The starting design is a nanobody, a single antibody domain, set against the bacterial protein KorC.

The target sequence: MSENNTEVIRGLIEAGTFNGYTLVNGEDWQKPTPQEIELVRALIPMTDIQLANRLDVDERTIRKWKSGQTRMVYTTWCCLCWLAGLGMPLDKIISG

The starting binder: QVQLVETGGGLVQPGGSLRLSCTASGFTFSTSIMTWYRQAPGKQRELVAVIYNPELSFNYTDSVRGRFTISRDNTKNMVYLQMNSLKPEDTAVYYCNVPRYNSWGQGTQVTVSS

Predicted structure:
Amino acid sequence: MSENNTEVIRGLIEAGTFNGYTLVNGEDWQKPTPQEIELVRALIPMTDIQLANRLDVDERTIRKWKSGQTRMVYTTWCCLCWLAGLGMPLDKIISG
Amino acid sequence: QVQLVETGGGLVQPGGSLRLSCTASGFTFSTSIMTWYRQAPGKQRELVAVIYNPELSFNYTDSVRGRFTISRDNTKNMVYLQMNSLKPEDTAVYYCNVPRYNSWGQGTQVTVSS
């Protein structure tokens, strides 16, 4: 995990500009907005081509998340968070 | 290759204002999150403000809320921190940072004193 990236996202959550329920187990997960996807993308030190290859998707899919034209799948989101150094949302259990 | 250079620090009296600037190079600036941190003597470095674009920015610490404003100019590869109503507790070295690359500038000293 990246301590710096985690601190940035935690600050955005506290400010009300990033929904913390995007970073939790799939049972309680709320889908990220295009802006939230863009923020997590901005923390990944890869080009769009590199990221597309790593995720085995077309490069255009990455751009379509930004515009909201393509629905974000939970497992793909988890991979983005992991690549961004935010940890794995799948491991986050909310009890209550 | 990532380089960040902070400027604009100085000595100012309580209640005064300063505008810090950070000039960035060596990376795609317009798609990068930019931050300001500060470190007061004997304290740990703390996050002050974050910006991605005008709609996604905030001041992190309650003590600076409403007094500091982060902004950026993508045509000049610059990020700014406008600091108003400065207090002695704002005295610190202020650092510009690019979280994506974990890259830091050398910092600029801000001193608020009578």

Residues are numbered sequentially along each chain, so binder positions follow no antibody numbering scheme. The nanobody sits across two helical stretches of the target. On one, binder framework residues Y37 and L47 meet target E7, binder Y37 and N97 hydrogen-bond to target N4, and binder V50, F58 and P99 cover the surface from V8 to A15. On the other, binder I33 and Y52 rest against target L39 and A42, while binder R100 reaches the loop just beyond.

All structures here are computed, and every effect comes from a model's assessment of the interface rather than a measurement. Each round makes one swap in the baseline, meaning the best design so far.

Round 1 swaps F to Q at position 58, in CDR2. The change is predicted to hurt binding severely. Binder F58 lies over target G11, L12 and A15, where small side chains leave room for a flat ring. With glutamine the model cannot place the binder reliably, so there are no new contacts to read. A flexible, polar side chain is probably a poor cover for this nonpolar patch.

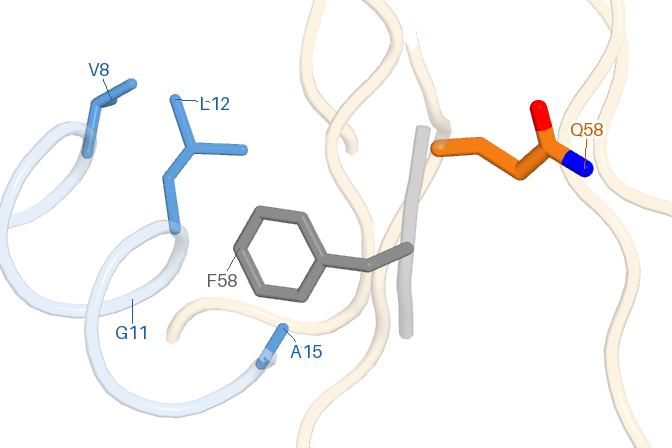
F to Q at position 58, overlaid on the earlier pose near target V8, G11, L12 and A15, with the old side chain gray, the new one orange and target residues blue. The close-ups each come from a single predicted structure, whose polar contacts are dashed; some don't hold up in repeat predictions, and the text doesn't count them.

Round 2 swaps R to N at position 100, in CDR3. Under this variant, the modelled interaction is essentially unaffected. Binder R100 hydrogen-bonds to the backbone of target I44 and M46 and leans on A42, I44 and P45, but it also brings its positive charge near target R41. Asparagine bonds to the backbone of A42 and touches L43 and P45, while binder F58 loses contact with target G11 and A15. Relief from charge repulsion may offset those losses. The baseline keeps R100.

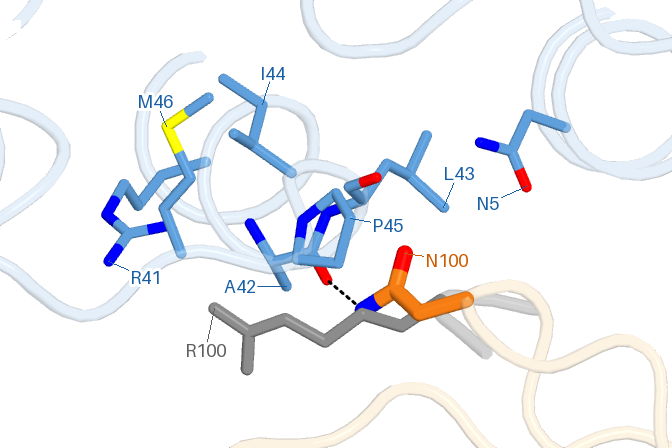
R to N at position 100, with the target stretch from R41 to M46.

Round 3 swaps Y to S at position 101, also in CDR3. Introduced into the binder, serine compromises predicted affinity. Binder Y101 only grazes target P45, and serine makes no lasting contact. Aromatic rings pair well with proline, so even this light touch may count, though the tyrosine could also be supporting its own loop.

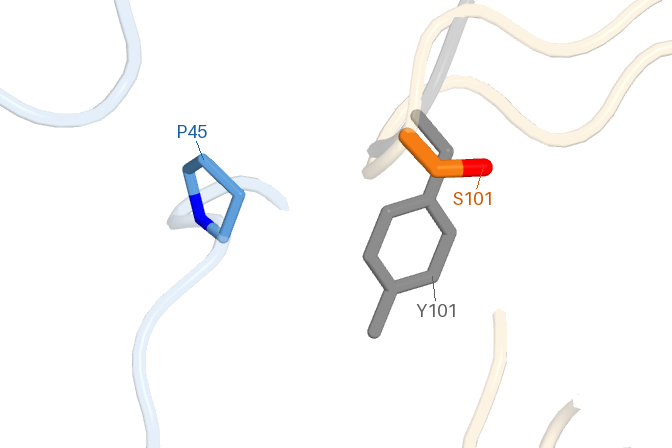
Y to S at position 101, with target P45.

Round 4 swaps F to V at position 58. In terms of predicted binding, this is a large step backward from the baseline. The ring's contacts with target G11, L12 and A15 again give way to an uncertain placement of the binder. Valine is nonpolar, yet it fares as badly as glutamine, which suggests that the size and shape of phenylalanine matter.

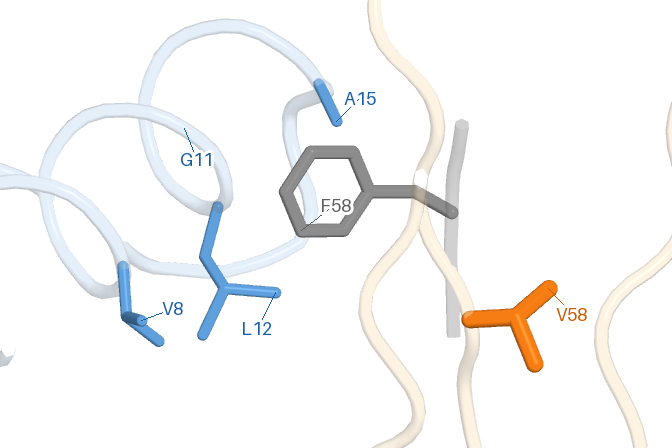
F to V at position 58, overlaid on the earlier pose near target V8, G11, L12 and A15.

Round 5 swaps Y to I at position 52, in CDR2. Against the baseline, this sharply lowers computed affinity. Binder Y52 hydrogen-bonds to target E38 and lies against E38, L39 and A42. With isoleucine, no dependable model of the complex emerges. It has neither the ring nor a hydrogen-bonding group, and either loss could be responsible.

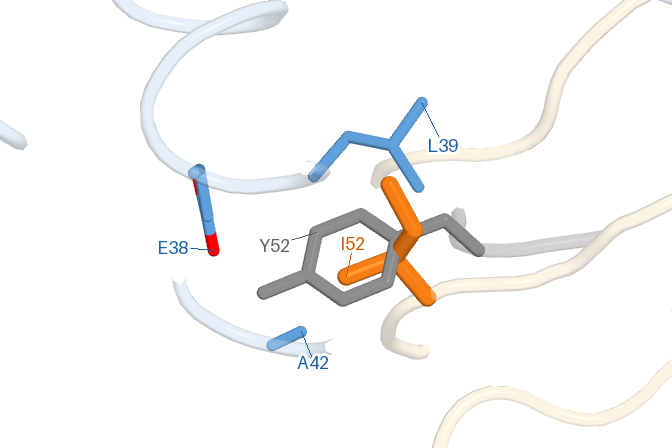
Y to I at position 52, with target E38, L39 and A42.

Round 6 swaps T to D at position 28, in CDR1. With this swap applied, binding is expected to go up. Neither threonine nor aspartate holds a contact with the target, so the contacts do not explain the gain. An effect on loop shape or overall charge is possible. D28 joins the baseline.

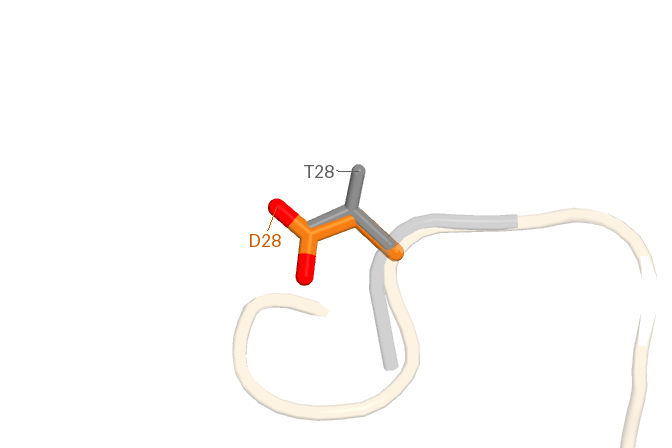
T to D at position 28, with no target residue near enough to draw.

Round 7 swaps P to F at position 99, in CDR3. The change is predicted to hurt binding badly. In the baseline, binder P99 nestles against target N4 and V8, whereas the phenylalanine variant has no trustworthy docked position. Proline is compact and restricts the backbone, so the swap may both crowd the target helix and loosen the loop.

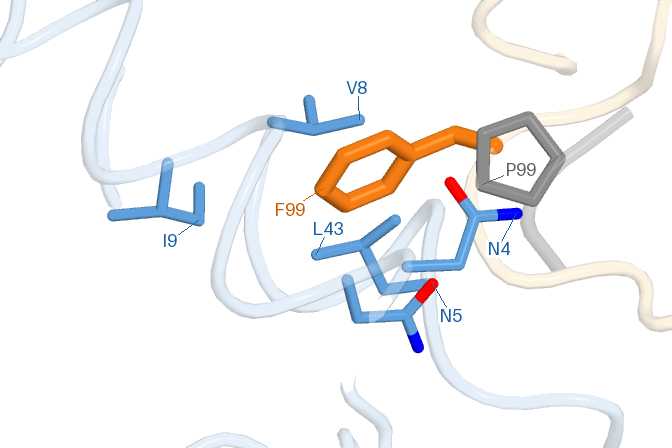
P to F at position 99, overlaid on the earlier pose near target N4, N5, V8, I9 and L43.

Round 8 swaps Y to Q at position 52. Under this variant, the modelled interaction is strongly disfavoured. Glutamine could in principle replace the tyrosine's hydrogen bond to target E38, but the model settles on no reliable arrangement. Taken with isoleucine, this suggests that the site wants what tyrosine combines: a broad ring against target L39 and A42, and a polar tip at the right distance for E38.

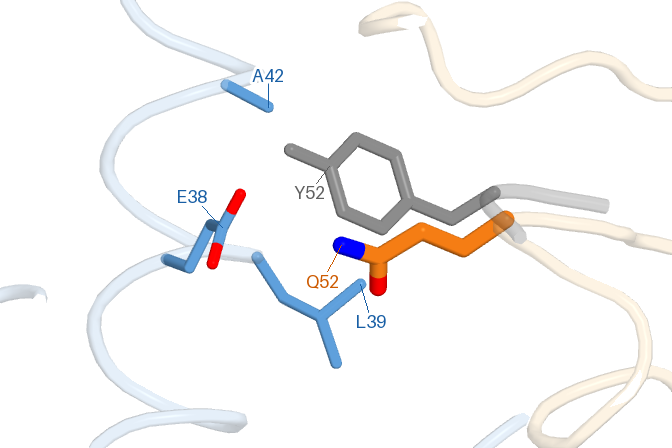
Y to Q at position 52, with target E38, L39 and A42.

Round 9 swaps I to W at position 33, in CDR1. Introduced here, tryptophan greatly compromises predicted affinity. Binder I33 fits against target L39, A42 and L43. Tryptophan keeps those neighbours, reaches L12 and hydrogen-bonds to the backbone of L39, while binder R100 trades a backbone bond to target A42 for one to M46. The added contacts do not account for the loss. Perhaps the large ring strains the fit around it.

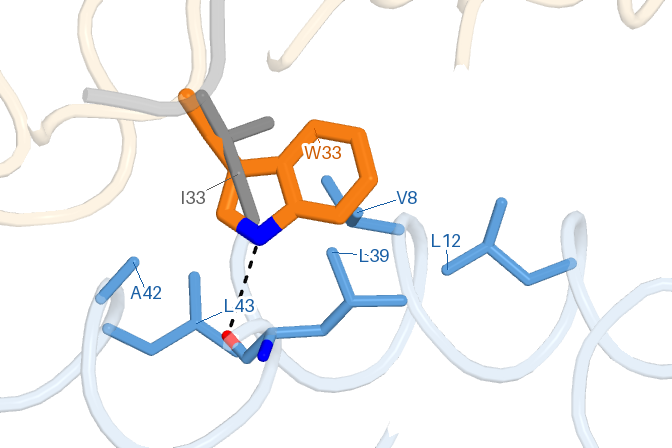
I to W at position 33, with target V8, L12, L39, A42 and L43.

Round 10 swaps I to Y at position 33. For computed binding, this is a long step back from the baseline. Tyrosine retains isoleucine's contacts with target L39, A42 and L43, and adds a contact with V8 and a hydrogen bond to the L39 backbone. Both aromatics thus touch more of the target and do much worse, so this spot seems sized for a smaller, aliphatic side chain.

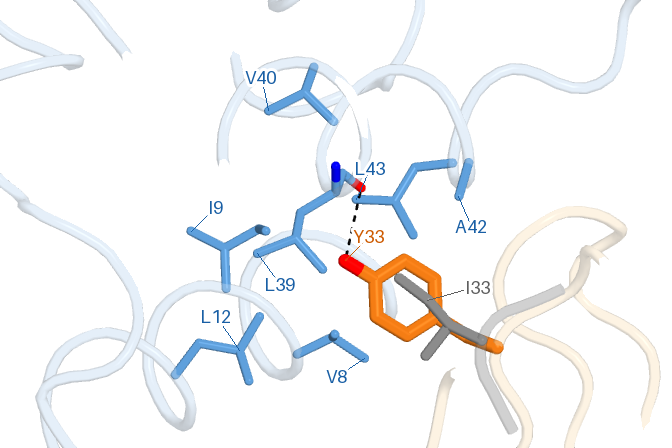
Y replacing I at position 33, with target residues including V8, L39, A42 and L43.

Round 11 swaps T to A at position 31, in CDR1. This keeps predicted affinity about at baseline. Both side chains merely brush target A42, so the threonine's hydroxyl appears to contribute little. Binder R100 again moves its backbone bond from target A42 to M46, which suggests that this shift alone is not what harmed the tryptophan variant. The baseline keeps T31.

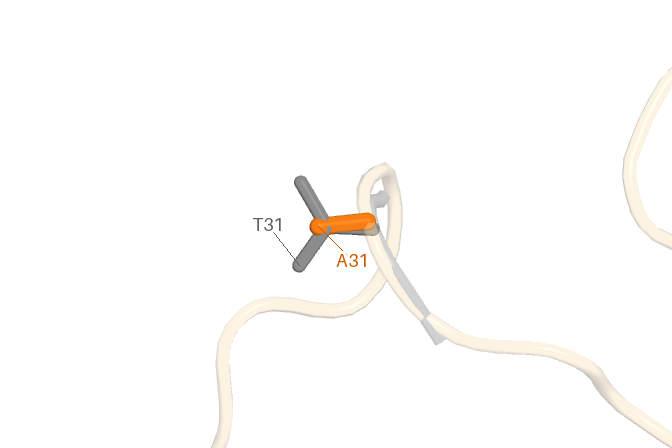
T to A at position 31, with no target residue near enough to draw.

Round 12 swaps L to A at position 56, in CDR2. With this swap applied, binding is expected to go up. Binder L56 presses against target Q35 and L39, whereas alanine only skims T17 and Q35. Less contact is better here, possibly because removing bulk lets the loop settle more comfortably. A56 is carried forward alongside D28.

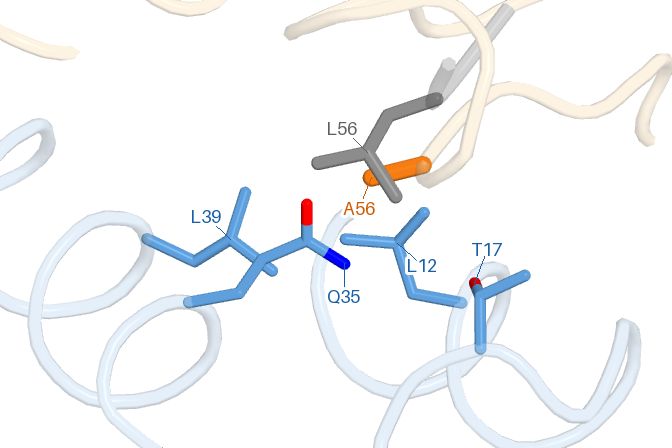
L to A at position 56, with target L12, T17, Q35 and L39.

Round 13 swaps R to K at position 100. The change is predicted to hurt binding. In this baseline, binder R100 hydrogen-bonds to the backbone of target A42 and I44 and runs along A42 to P45. Lysine still touches L43, I44 and P45 but makes neither bond. Asparagine kept a backbone bond and held its ground, so hydrogen bonding probably matters more here than positive charge.

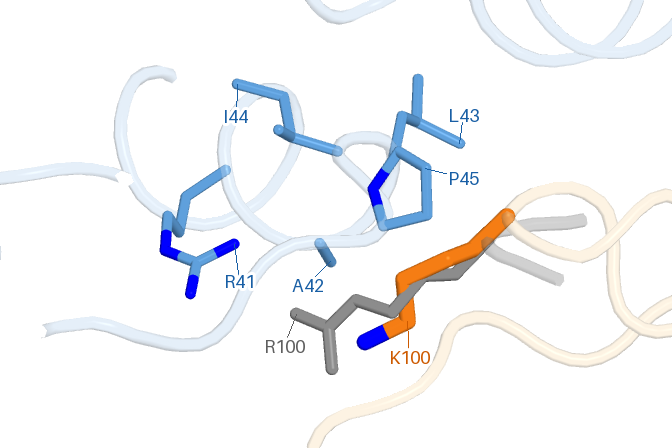
R to K at position 100, with the target stretch from R41 to P45.

Round 14 swaps S to T at position 57, in CDR2. Under this variant, the modelled interaction is favoured. Binder S57 makes only faint contact with target L12, while threonine sits against both L12 and L39. Its extra methyl group plausibly fills a nonpolar gap between the two leucines, outweighing the loss of binder R100's bond to the target I44 backbone. T57 enters the baseline.

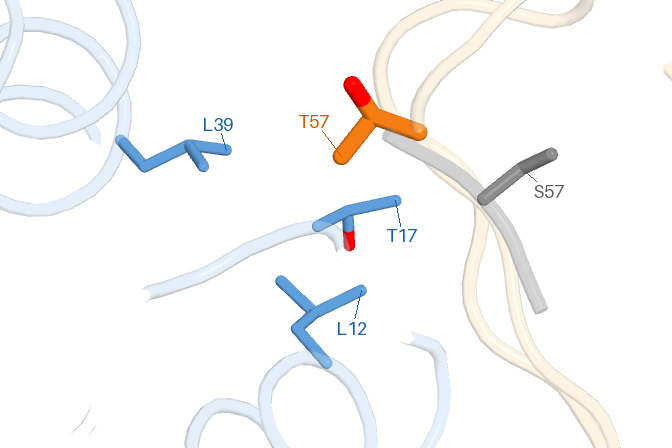
S to T at position 57, with target L12, T17 and L39.

Round 15 swaps R to K at position 100, now with T57 present. Introduced into this binder, lysine again compromises predicted affinity. Arginine's hydrogen bond to the target A42 backbone disappears, leaving lysine against L43, I44 and P45. Binder P99 gains a contact with target N4, evidently too little to compensate. The repeat supports the inference that the backbone bond is valuable, and R100 stays.

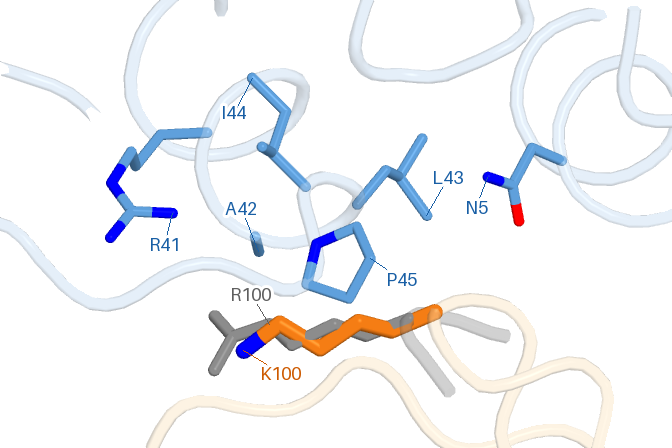
R to K at position 100, with target N5 and the stretch from R41 to P45.

Round 16 swaps T to D at position 31. In terms of predicted binding, this is neither a gain nor a loss. Aspartate, like threonine and alanine, has only glancing contact with target A42. This peripheral position seems tolerant of small side chains, charged or not, and T31 remains.

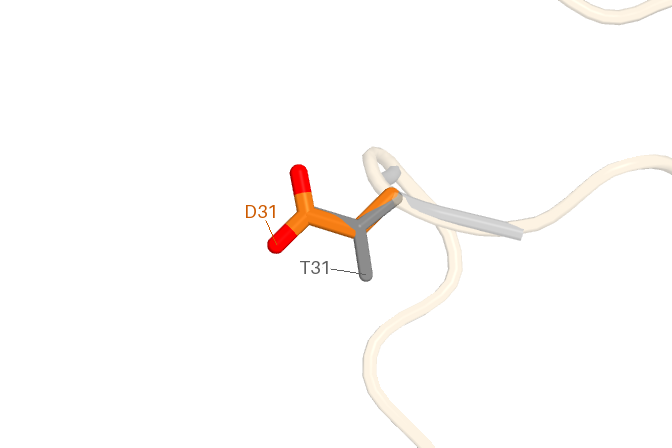
T to D at position 31, with no target residue near enough to draw.

The best design overall carries T to D at position 28, L to A at position 56 and S to T at position 57. It is predicted to bind far better than the start, with a confidently modelled interface.

The final binder: QVQLVETGGGLVQPGGSLRLSCTASGFDFSTSIMTWYRQAPGKQRELVAVIYNPEATFNYTDSVRGRFTISRDNTKNMVYLQMNSLKPEDTAVYYCNVPRYNSWGQGTQVTVSS

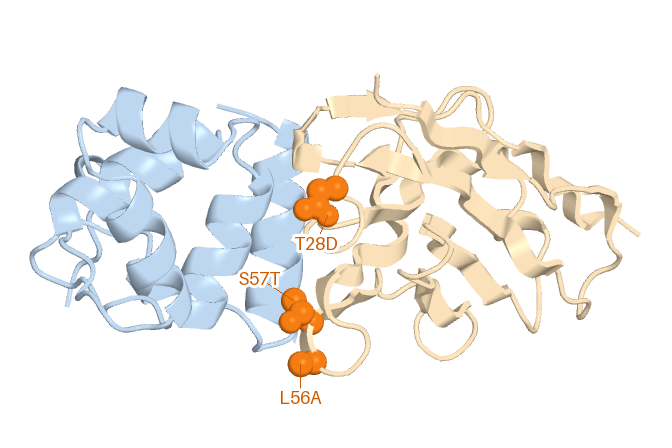
The whole final complex, with the target pale blue, the binder pale orange and the side chains that differ from the start as orange spheres.

The predictions favour a binder that fits the nonpolar faces of the target's helices closely and hydrogen-bonds around their edges. They call for a compact aliphatic side chain at binder position 33 against target L39, A42 and L43, and tyrosine at 52 to reach target E38. Binder position 56 does better small, with threonine at 57 against target L12 and L39. Binder Y37 and N97 bond to target N4, and L47 and V50 cover target E7 and V8, though none of these binder positions is varied.

In CDR3, the predictions favour proline at 99, a side chain at 100 that bonds to the target backbone (arginine or asparagine), and tyrosine at 101 against target P45. They also favour D28, for reasons the contacts leave open, and F58, although in the final model it is binder N59 that meets target G11 and A15, so the ring's role may be partly structural. The swaps to avoid are large aromatics at 33 or 99, loss of the rings at 52, 58 or 101, and lysine at 100.